# Redesigning a nanobody against SpoVG

Our target was the septation protein SpoVG from the Bacteroidota/Chlorobiota group. The site combined a helix near its C-terminus, the tail that follows, and a neighbouring stretch of strand and loop.

Here is the target sequence: MRVLNMKKFSGSNHLRAFFDVETTEEITIKGFKIADGKNGLFIAPPSDQDKNDKKKYWDKVKMPRELKEKLTTMALAEYEKLSG

And here is the starting nanobody: QVQLVESGGGSVQAGGSLRLSCAASGRTGSLLTMAWFRQAPGKERENVAVIKLYSGRTYYAESVKGRFTISRDNAKNTVYLQMNSLKPEDTAVYYCAATKNAYKGPRSPELYDYWGQGTQVTVSS

Computed backbone of the complex, before any changes:
């Protein structure tokens, strides 16, 4: 599993970056995000906006907690490499 | 919104060791990089060591390489500077600094958003 196409996003103080994930099966999942929440930086999977509540989103990808924690560390390490 | 407090400074003989700590409090979960700087009287503030909080990558000034080690705790809210084989020229006020921004190898003081008050290190012959 590897992080691809890390791109800094500067249009919001909450959304920091977009990135893609390639699985070991060579599936590329596009549209992961790095966001700055109440408890610090976190990742969010690609999601759909709820048609009835514009502030609600539905994740398109589910991951076990351990895999999400591993991916979070990998993504934030890649984000650290961006020039300011 | 982030406060940094240094501790562990003091006086020591040349060849001795000290360990500095920097405790971060407040909204620390967005920090990406922490660093130690030092300033001797009449000199500019200089970078001593840098740690990238997620990758664990470190950078050192050439003058301290092999003698000083920067590290952090698992919670990423405390950073340490282990200073071994201390020399009189290491005498300075040591400052902890932190930033939320993704900079490649940030050594310049202007790249850091948060600063501690400093702790004095004095190395005598």
């Amino acid at each position: 599993m590897r992080v691809l196409n890390m791109k800094k996003f500067s249009g919001s103080n909450h959304l920091r970056a977009f990135f893609d994930v390639e699985t070991t099966e060579e599936i590329t999942i596009k549209g992961f995000k790095i966001a700055d929440g109440k408890n610090g930086l976190f990742i969010a999977p690609p999601s759909d906006q709820d048609k009835n509540d514009k502030k609600k989103y539905w994740d398109k990808v589910k991951m076990p907690r351990e895999l999400k924690e591993k991916l979070t560390t990998m993504a934030l390490a890649e984000y650290e490499k961006l020039s300011g | 919104q982030v406060q940094l407090v240094e501790s562990g400074g003091g006086s020591v003989q040349a060849g001795g060791s000290l360990r500095l700590s920097c405790a971060a409090s407040g909204r620390t979960g967005s920090l990406l990089t922490m660093a130690w700087f030092r300033q001797a009287p009449g000199k500019e503030r200089e970078n001593v060591a840098v740690i990238k909080l997620y990758s664990g990558r470190t950078y050192y000034a050439e003058s301290v390489k092999g003698r000083f080690t920067i590290s952090r705790d698992n919670a990423k809210n405390t950073v340490y500077l282990q200073m071994n084989s201390l020399k009189p020229e290491d005498t300075a006020v040591y400052y902890c600094a932190a930033t939320k921004n993704a900079y490649k190898g940030p050594r310049s003081p202007e790249l850091y958003d948060y600063w501690g008050q400093g702790t004095q290190v004095t190395v005598s012959s």

Numbering runs sequentially along each chain, with no antibody scheme. All structures and all shifts in binding were computed, and none was checked by experiment.

At the outset, the nanobody's CDR1 lay against target D36, G37 and L41, its CDR2 met the helix around target E80, and its CDR3 reached the tail. Each round made replacements in the working design, the best nanobody so far, and was compared with it.

## Round 1: Y54L

We begin in CDR2, where Y54L was predicted to bind far worse. The tyrosine had rested against target L76 and E80, with its backbone hydrogen-bonded to E80. With leucine, the nanobody could not be placed reliably, perhaps because a smaller, non-aromatic side chain covers too little of the helix.

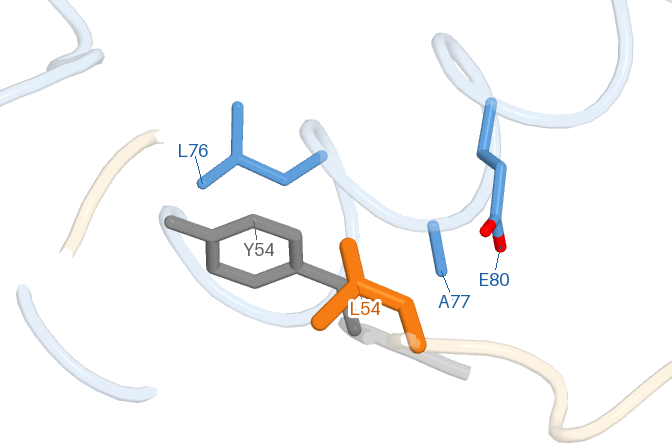
Y54L beside target L76, A77 and E80, with the old side chain gray, the new one orange and target residues blue. These views use one predicted model apiece and draw its polar contacts as dashes; the text goes by what most predictions agree on, which may be fewer bonds.

## Round 2: K52R/Y54W/K104S

With K52R/Y54W/K104S, predicted affinity rose, and this became the working design. Where lysine had simply leaned on target E80, R52 hydrogen-bonded to that residue's backbone and also touched target K81. W54 kept its backbone bond to E80 and spread over target T73, L76 and A77, as suits a broad indole ring. In CDR3, S104 settled against target S83, which lysine had only grazed.

Elsewhere, nanobody S55 gained contact with target A77, and nanobody A102 bonded to target K8, while CDR3 let go of target G84. This round alone could not divide the credit among the replacements.

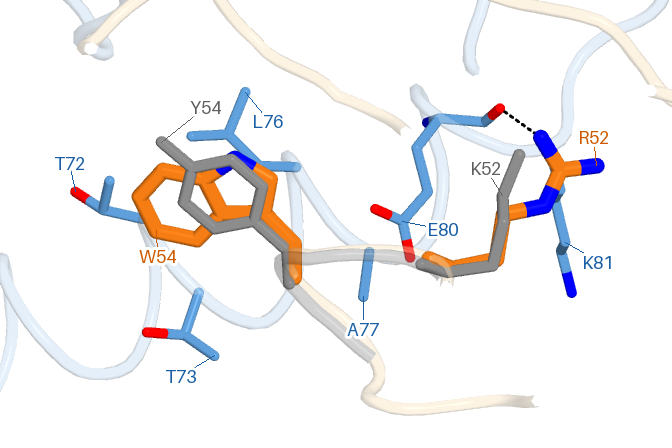
Y54W and K52R with target T72, T73, L76, A77, E80 and K81.

## Round 3: L32T/K100D/S104Y

L32T/K100D/S104Y was predicted to destabilize the complex severely, leaving no trustworthy binding geometry. Nanobody L32 had nestled among target L41, Y79 and E80, the backbone of K100 had bonded to target R16, and S104 had touched target S83. Losing hydrophobic bulk at 32, reversing the charge at 100 or crowding the tail at 104 could each have been responsible.

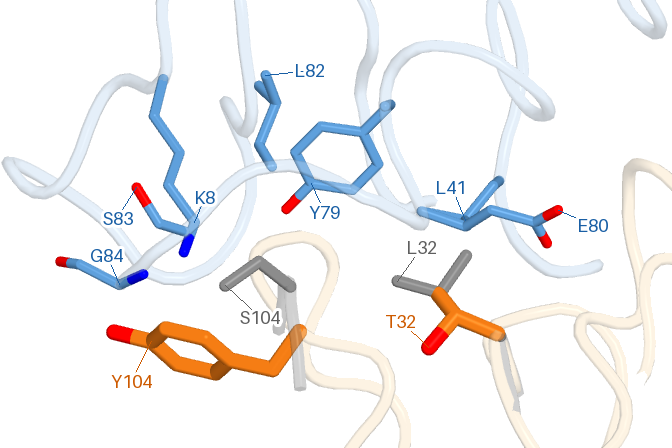
S104Y and L32T laid onto the earlier design's pose, with target L41, Y79, E80 and S83 among the residues drawn.

## Round 4: W54Y/S55T/K100S

Predicted affinity fell steeply with W54Y/S55T/K100S, and the pose became uncertain. Nanobody S55 had hydrogen-bonded to target E80 through both backbone and side chain. Threonine keeps the hydroxyl but adds a methyl group that might not fit, although the smaller ring at 54 and the lost lysine were also suspects.

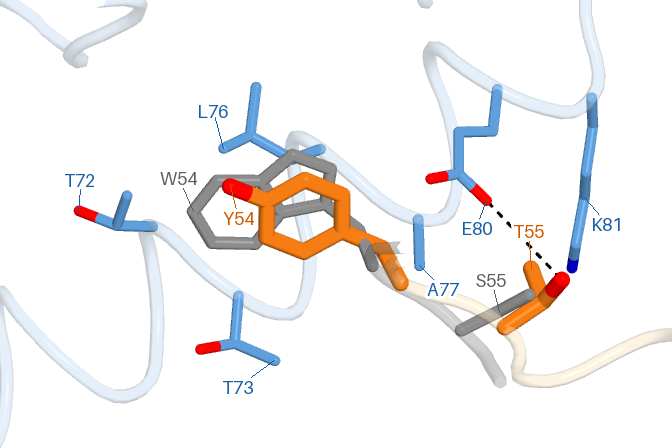
W54Y and S55T near target T73, L76, A77 and E80.

## Round 5: W54Y

On its own, W54Y was predicted to bind much worse, again without a dependable pose. So tryptophan mattered in this background, probably through its wider coverage of target T73, L76 and A77. Notice, though, that tyrosine had supported a pose in the starting nanobody. The contacts do not explain why it no longer did alongside R52 and S104.

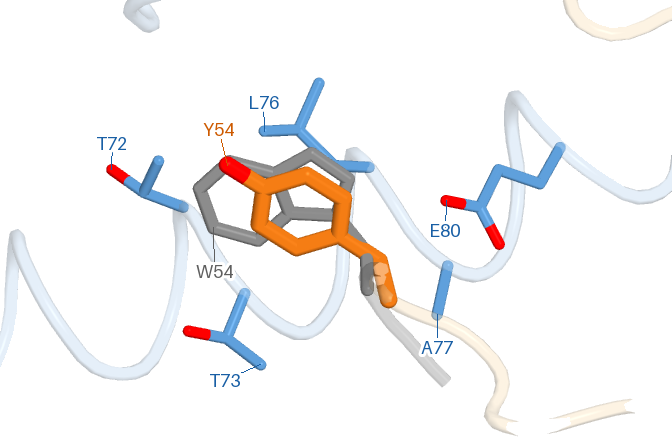
W54Y against target T72, T73, L76, A77 and E80.

## Round 6: S30D/S55N/Y103T

The combination S30D/S55N/Y103T was predicted to destabilize the complex greatly, and its placement was unresolved. Nanobody S30 had hydrogen-bonded to target D36, so an aspartate there would plausibly be repelled. Asparagine at 55 might have disturbed the bonding to target E80, while Y103 had held target L82 through backbone alone. No single cause could be isolated.

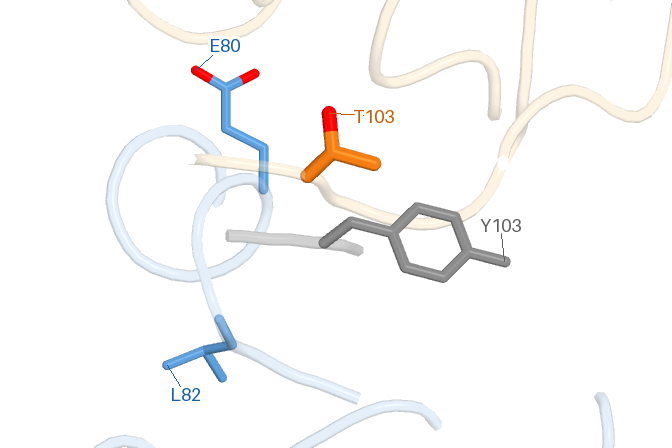
Y103T laid onto the earlier design's pose, beside target E80 and L82.

## Round 7: R27G

Turning to CDR1, R27G brought a large fall in predicted affinity. The arginine had formed a salt bridge with target D36 and a hydrogen bond to the backbone of target G37. Glycine offers neither and may loosen the loop, though no reliable structure emerged to show this.

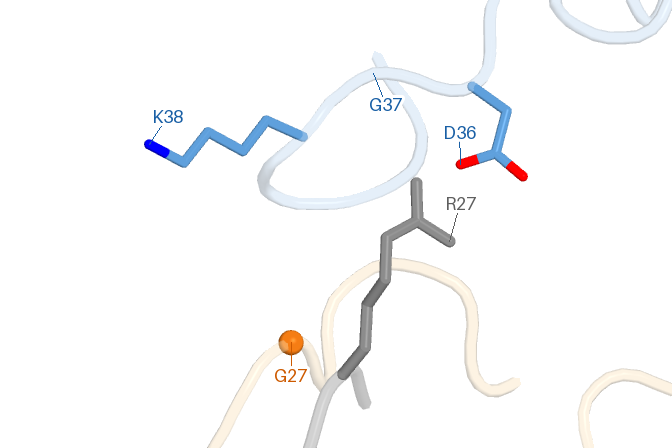
R27G near target D36, G37 and K38.

## Round 8: R27L

R27L, too, was predicted to bind far worse, with the docking left in doubt. Leucine supplies bulk without charge or side-chain hydrogen bonding. Together with the glycine result, this suggested that the polar patch at target D36 and G37 preferred a basic neighbour, at least in this design.

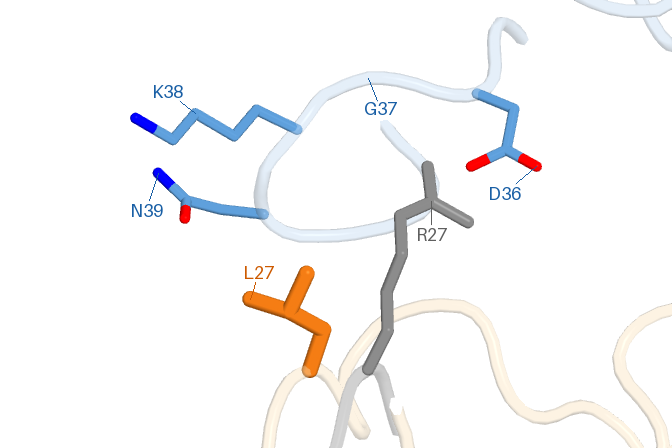
R27L near target D36, G37, K38 and N39.

## Round 9: R52S

Back in CDR2, predicted affinity dropped sharply with R52S, and no convincing pose was found. The arginine had lain along target E80 and K81 and bonded to the E80 backbone. Serine can donate a hydrogen bond, but was probably too short to reach.

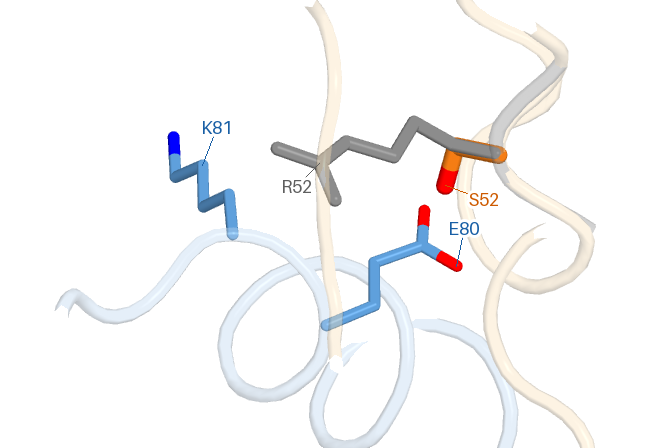
R52S laid onto the earlier design's pose, with target E80 and K81.

## Round 10: Y103T

Taken alone, Y103T was predicted to stabilize the complex, and it joined the working design. Tyrosine had made a backbone-to-backbone hydrogen bond with target L82; threonine kept it and paired with the backbone of target E80 as well. A smaller, beta-branched residue may have helped CDR3 align with the end of the helix. The result also pointed to S30D, S55N or both as the trouble in round 6.

Meanwhile, nanobody R27 lost its salt bridge to target D36, so that bridge was evidently dispensable here.

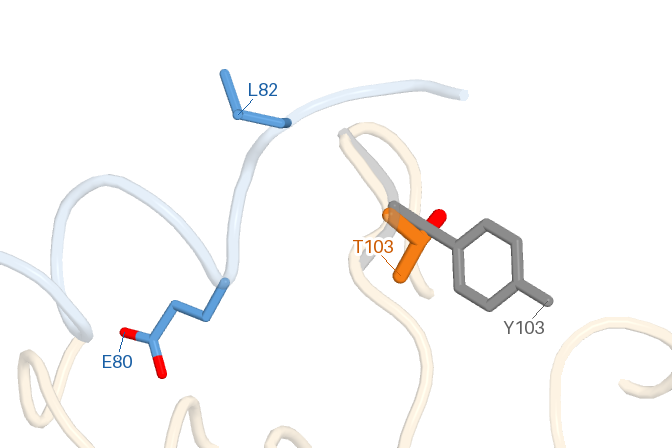
Y103T beside target E80 and L82.

## Round 11: S30T

S30T was predicted to bind much worse, and the complex could not be modelled with confidence. The serine had hydrogen-bonded to target D36, which threonine could in principle also do. Its extra methyl group may have crowded the site or turned the hydroxyl away.

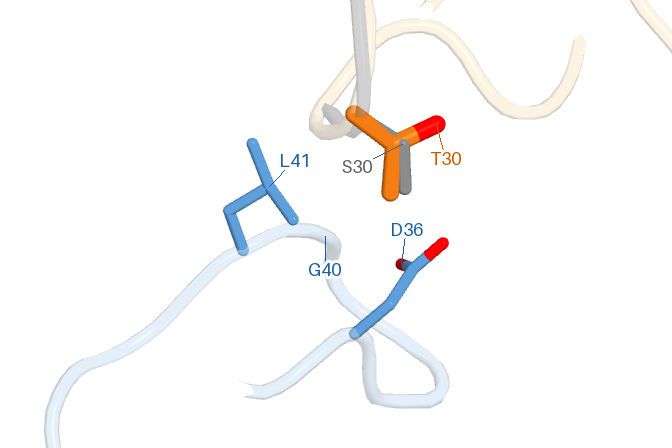
S30T laid onto the earlier design's pose, near target D36, G40 and L41.

## Round 12: K100Q

For K100Q, predicted affinity fell a long way, with no credible pose. By this stage the CDR3 lysine had only brushed target R16, and removing a positive charge near an arginine would ordinarily seem harmless. The contacts do not account for this result.

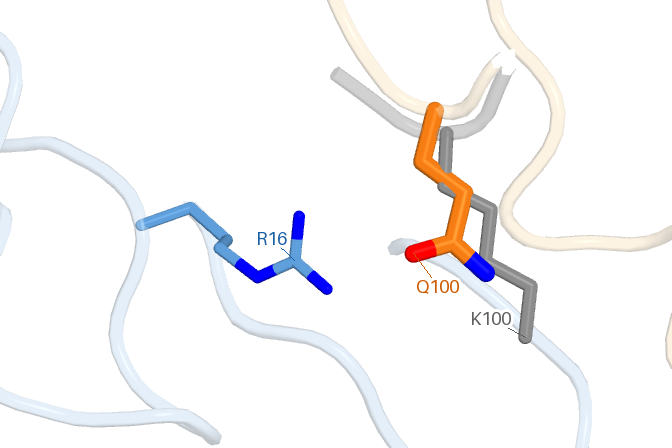
K100Q laid onto the earlier design's pose, near target R16.

## Round 13: R52L

R52L was predicted to destabilize the complex markedly, leaving the binding mode undetermined. Leucine has a nonpolar surface for packing but cannot replace arginine's hydrogen bond to the backbone of target E80. Serine had lacked reach and leucine lacked polarity, so the position seemed to need a long, basic side chain.

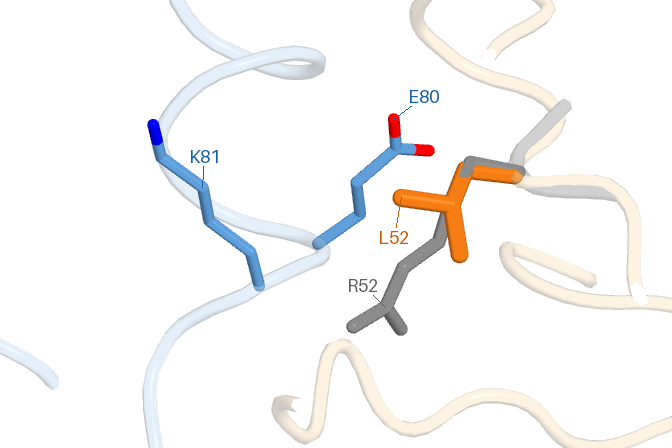
R52L laid onto the earlier design's pose, with target E80 and K81.

## Round 14: R27A/L53Y/W54L

The variant R27A/L53Y/W54L was predicted to bind far worse and had no reliable placement. Nanobody R27 had been only lightly touching target G37 and K38, and L53 had bonded to target E80 through its backbone. Giving up the tryptophan's coverage of the helix was a likely cause, echoing round 1, but the other replacements could have contributed.

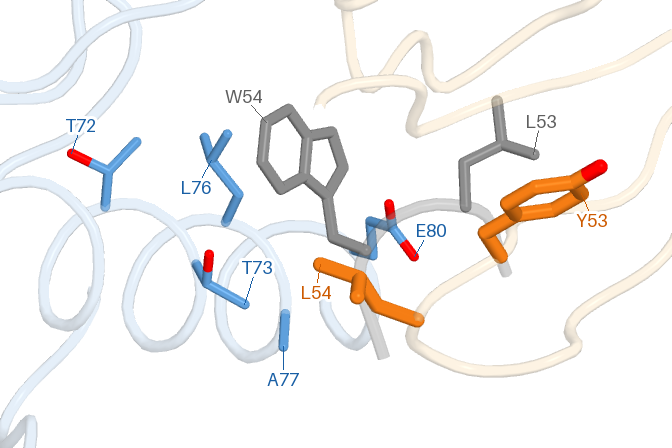
W54L and L53Y against target T72, T73, L76, A77 and E80.

## Round 15: A102T

With A102T, predicted affinity rose, and the replacement was carried forward. The CDR3 alanine had sat against target Y79, E80 and L82. Threonine preserved that packing and added hydrogen bonds to target K8 and the backbone of L82. Its methyl and hydroxyl groups apparently suited a spot that is partly hydrophobic and partly polar.

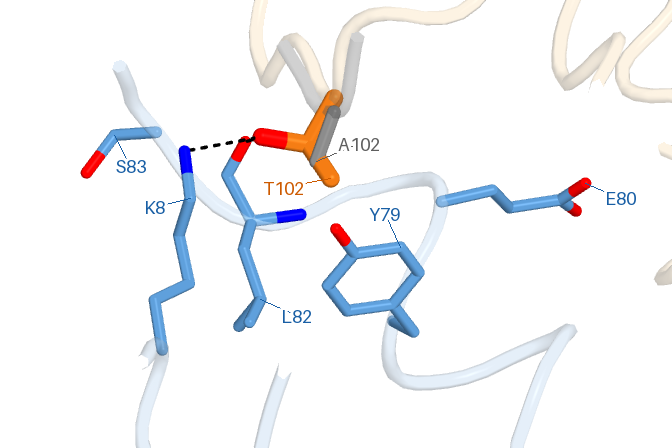
A102T among target K8, Y79, E80, L82 and S83.

## Round 16: R27K/L53I/G105T

R27K/L53I/G105T left predicted affinity about the same, so the working design stood. K27 restored the salt bridge to target D36 and the bond to the backbone of target G37. I53 kept the backbone bond to target E80, and position 105 made no lasting contact before or after. However, nanobody W54 lost touch with target T72, as did S55 with target A77, so gains and losses may have cancelled.

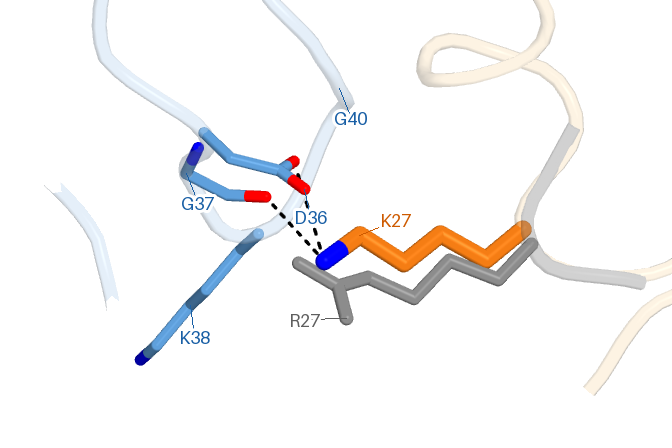
R27K near target D36, G37, K38 and G40.

## Round 17: R27K/L53I/K100Q

Predicted affinity was essentially unchanged with R27K/L53I/K100Q, which was not adopted. K27 again engaged target D36 and G37, and I53 held target E80. Q100 skimmed target R16, where lysine had by now made no steady contact. Remember that K100Q had been very costly in round 12. Its effect seemed to depend on the surrounding sequence, for reasons the contacts do not reveal.

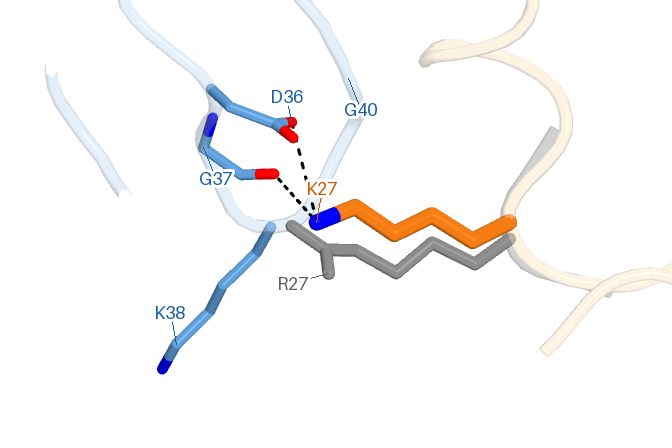
R27K with target D36, G37, K38 and G40.

## Round 18: R57S

R57S was predicted to bind far worse, with an uncertain pose. This CDR2 arginine had no persistent contact with the target, so the interface offers no direct explanation. It may have supported the loop's shape or contributed a useful overall charge.

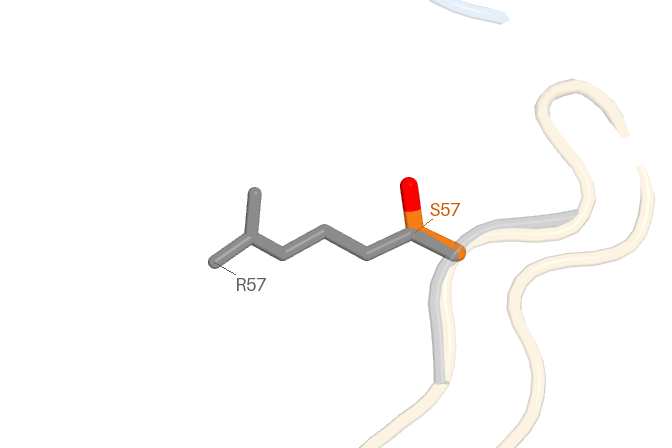
R57S laid onto the earlier design's pose, with no target residue close enough to be drawn.

## The final design

The best design overall came from round 15 and carried K52R/Y54W/A102T/Y103T/K104S. It was predicted to bind far better than the starting nanobody, with a confidently modelled interface.

Here is its sequence: QVQLVESGGGSVQAGGSLRLSCAASGRTGSLLTMAWFRQAPGKERENVAVIRLWSGRTYYAESVKGRFTISRDNAKNTVYLQMNSLKPEDTAVYYCAATKNTTSGPRSPELYDYWGQGTQVTVSS

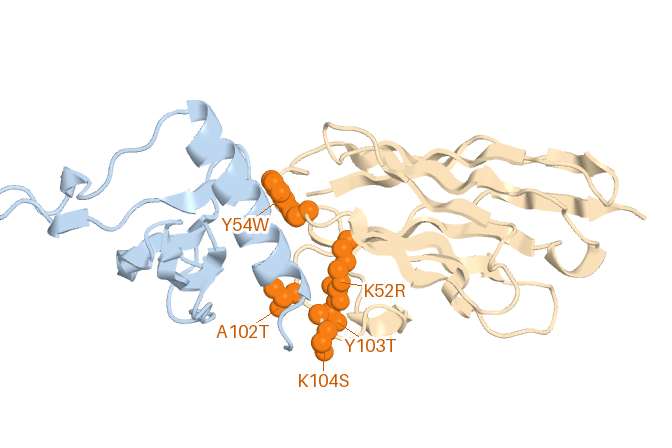
The whole final complex, with the target pale blue, the nanobody pale orange and side chains that differ from the start as orange spheres.

## What this target wants from a binder

So what did the predictions favor? Above all, they favored surrounding target E80. In CDR2, that meant a long, basic residue at 52, with arginine bonding to the target backbone, and the backbones of 53 to 55 plus the S55 hydroxyl bonding to E80. Tryptophan at 54 covered the helix from target T72 to A77.

In CDR3, they favored compact hydroxyl-bearing residues: threonine at 102 for target K8 and L82, threonine at 103 for backbone pairing, and serine at 104 beside target S83, though that serine was never tested alone. In CDR1, the model kept the G29 backbone paired with target L41, a small serine at 30 for target D36, and hydrophobic L32 against target L41 and Y79.

The predictions argued against smaller residues at 54, short or nonpolar ones at 52, and even the modest step to threonine at 30. They also favored keeping R57 and a basic residue at 27, and treating K100 with caution, although none of these held a steady contact in the final model.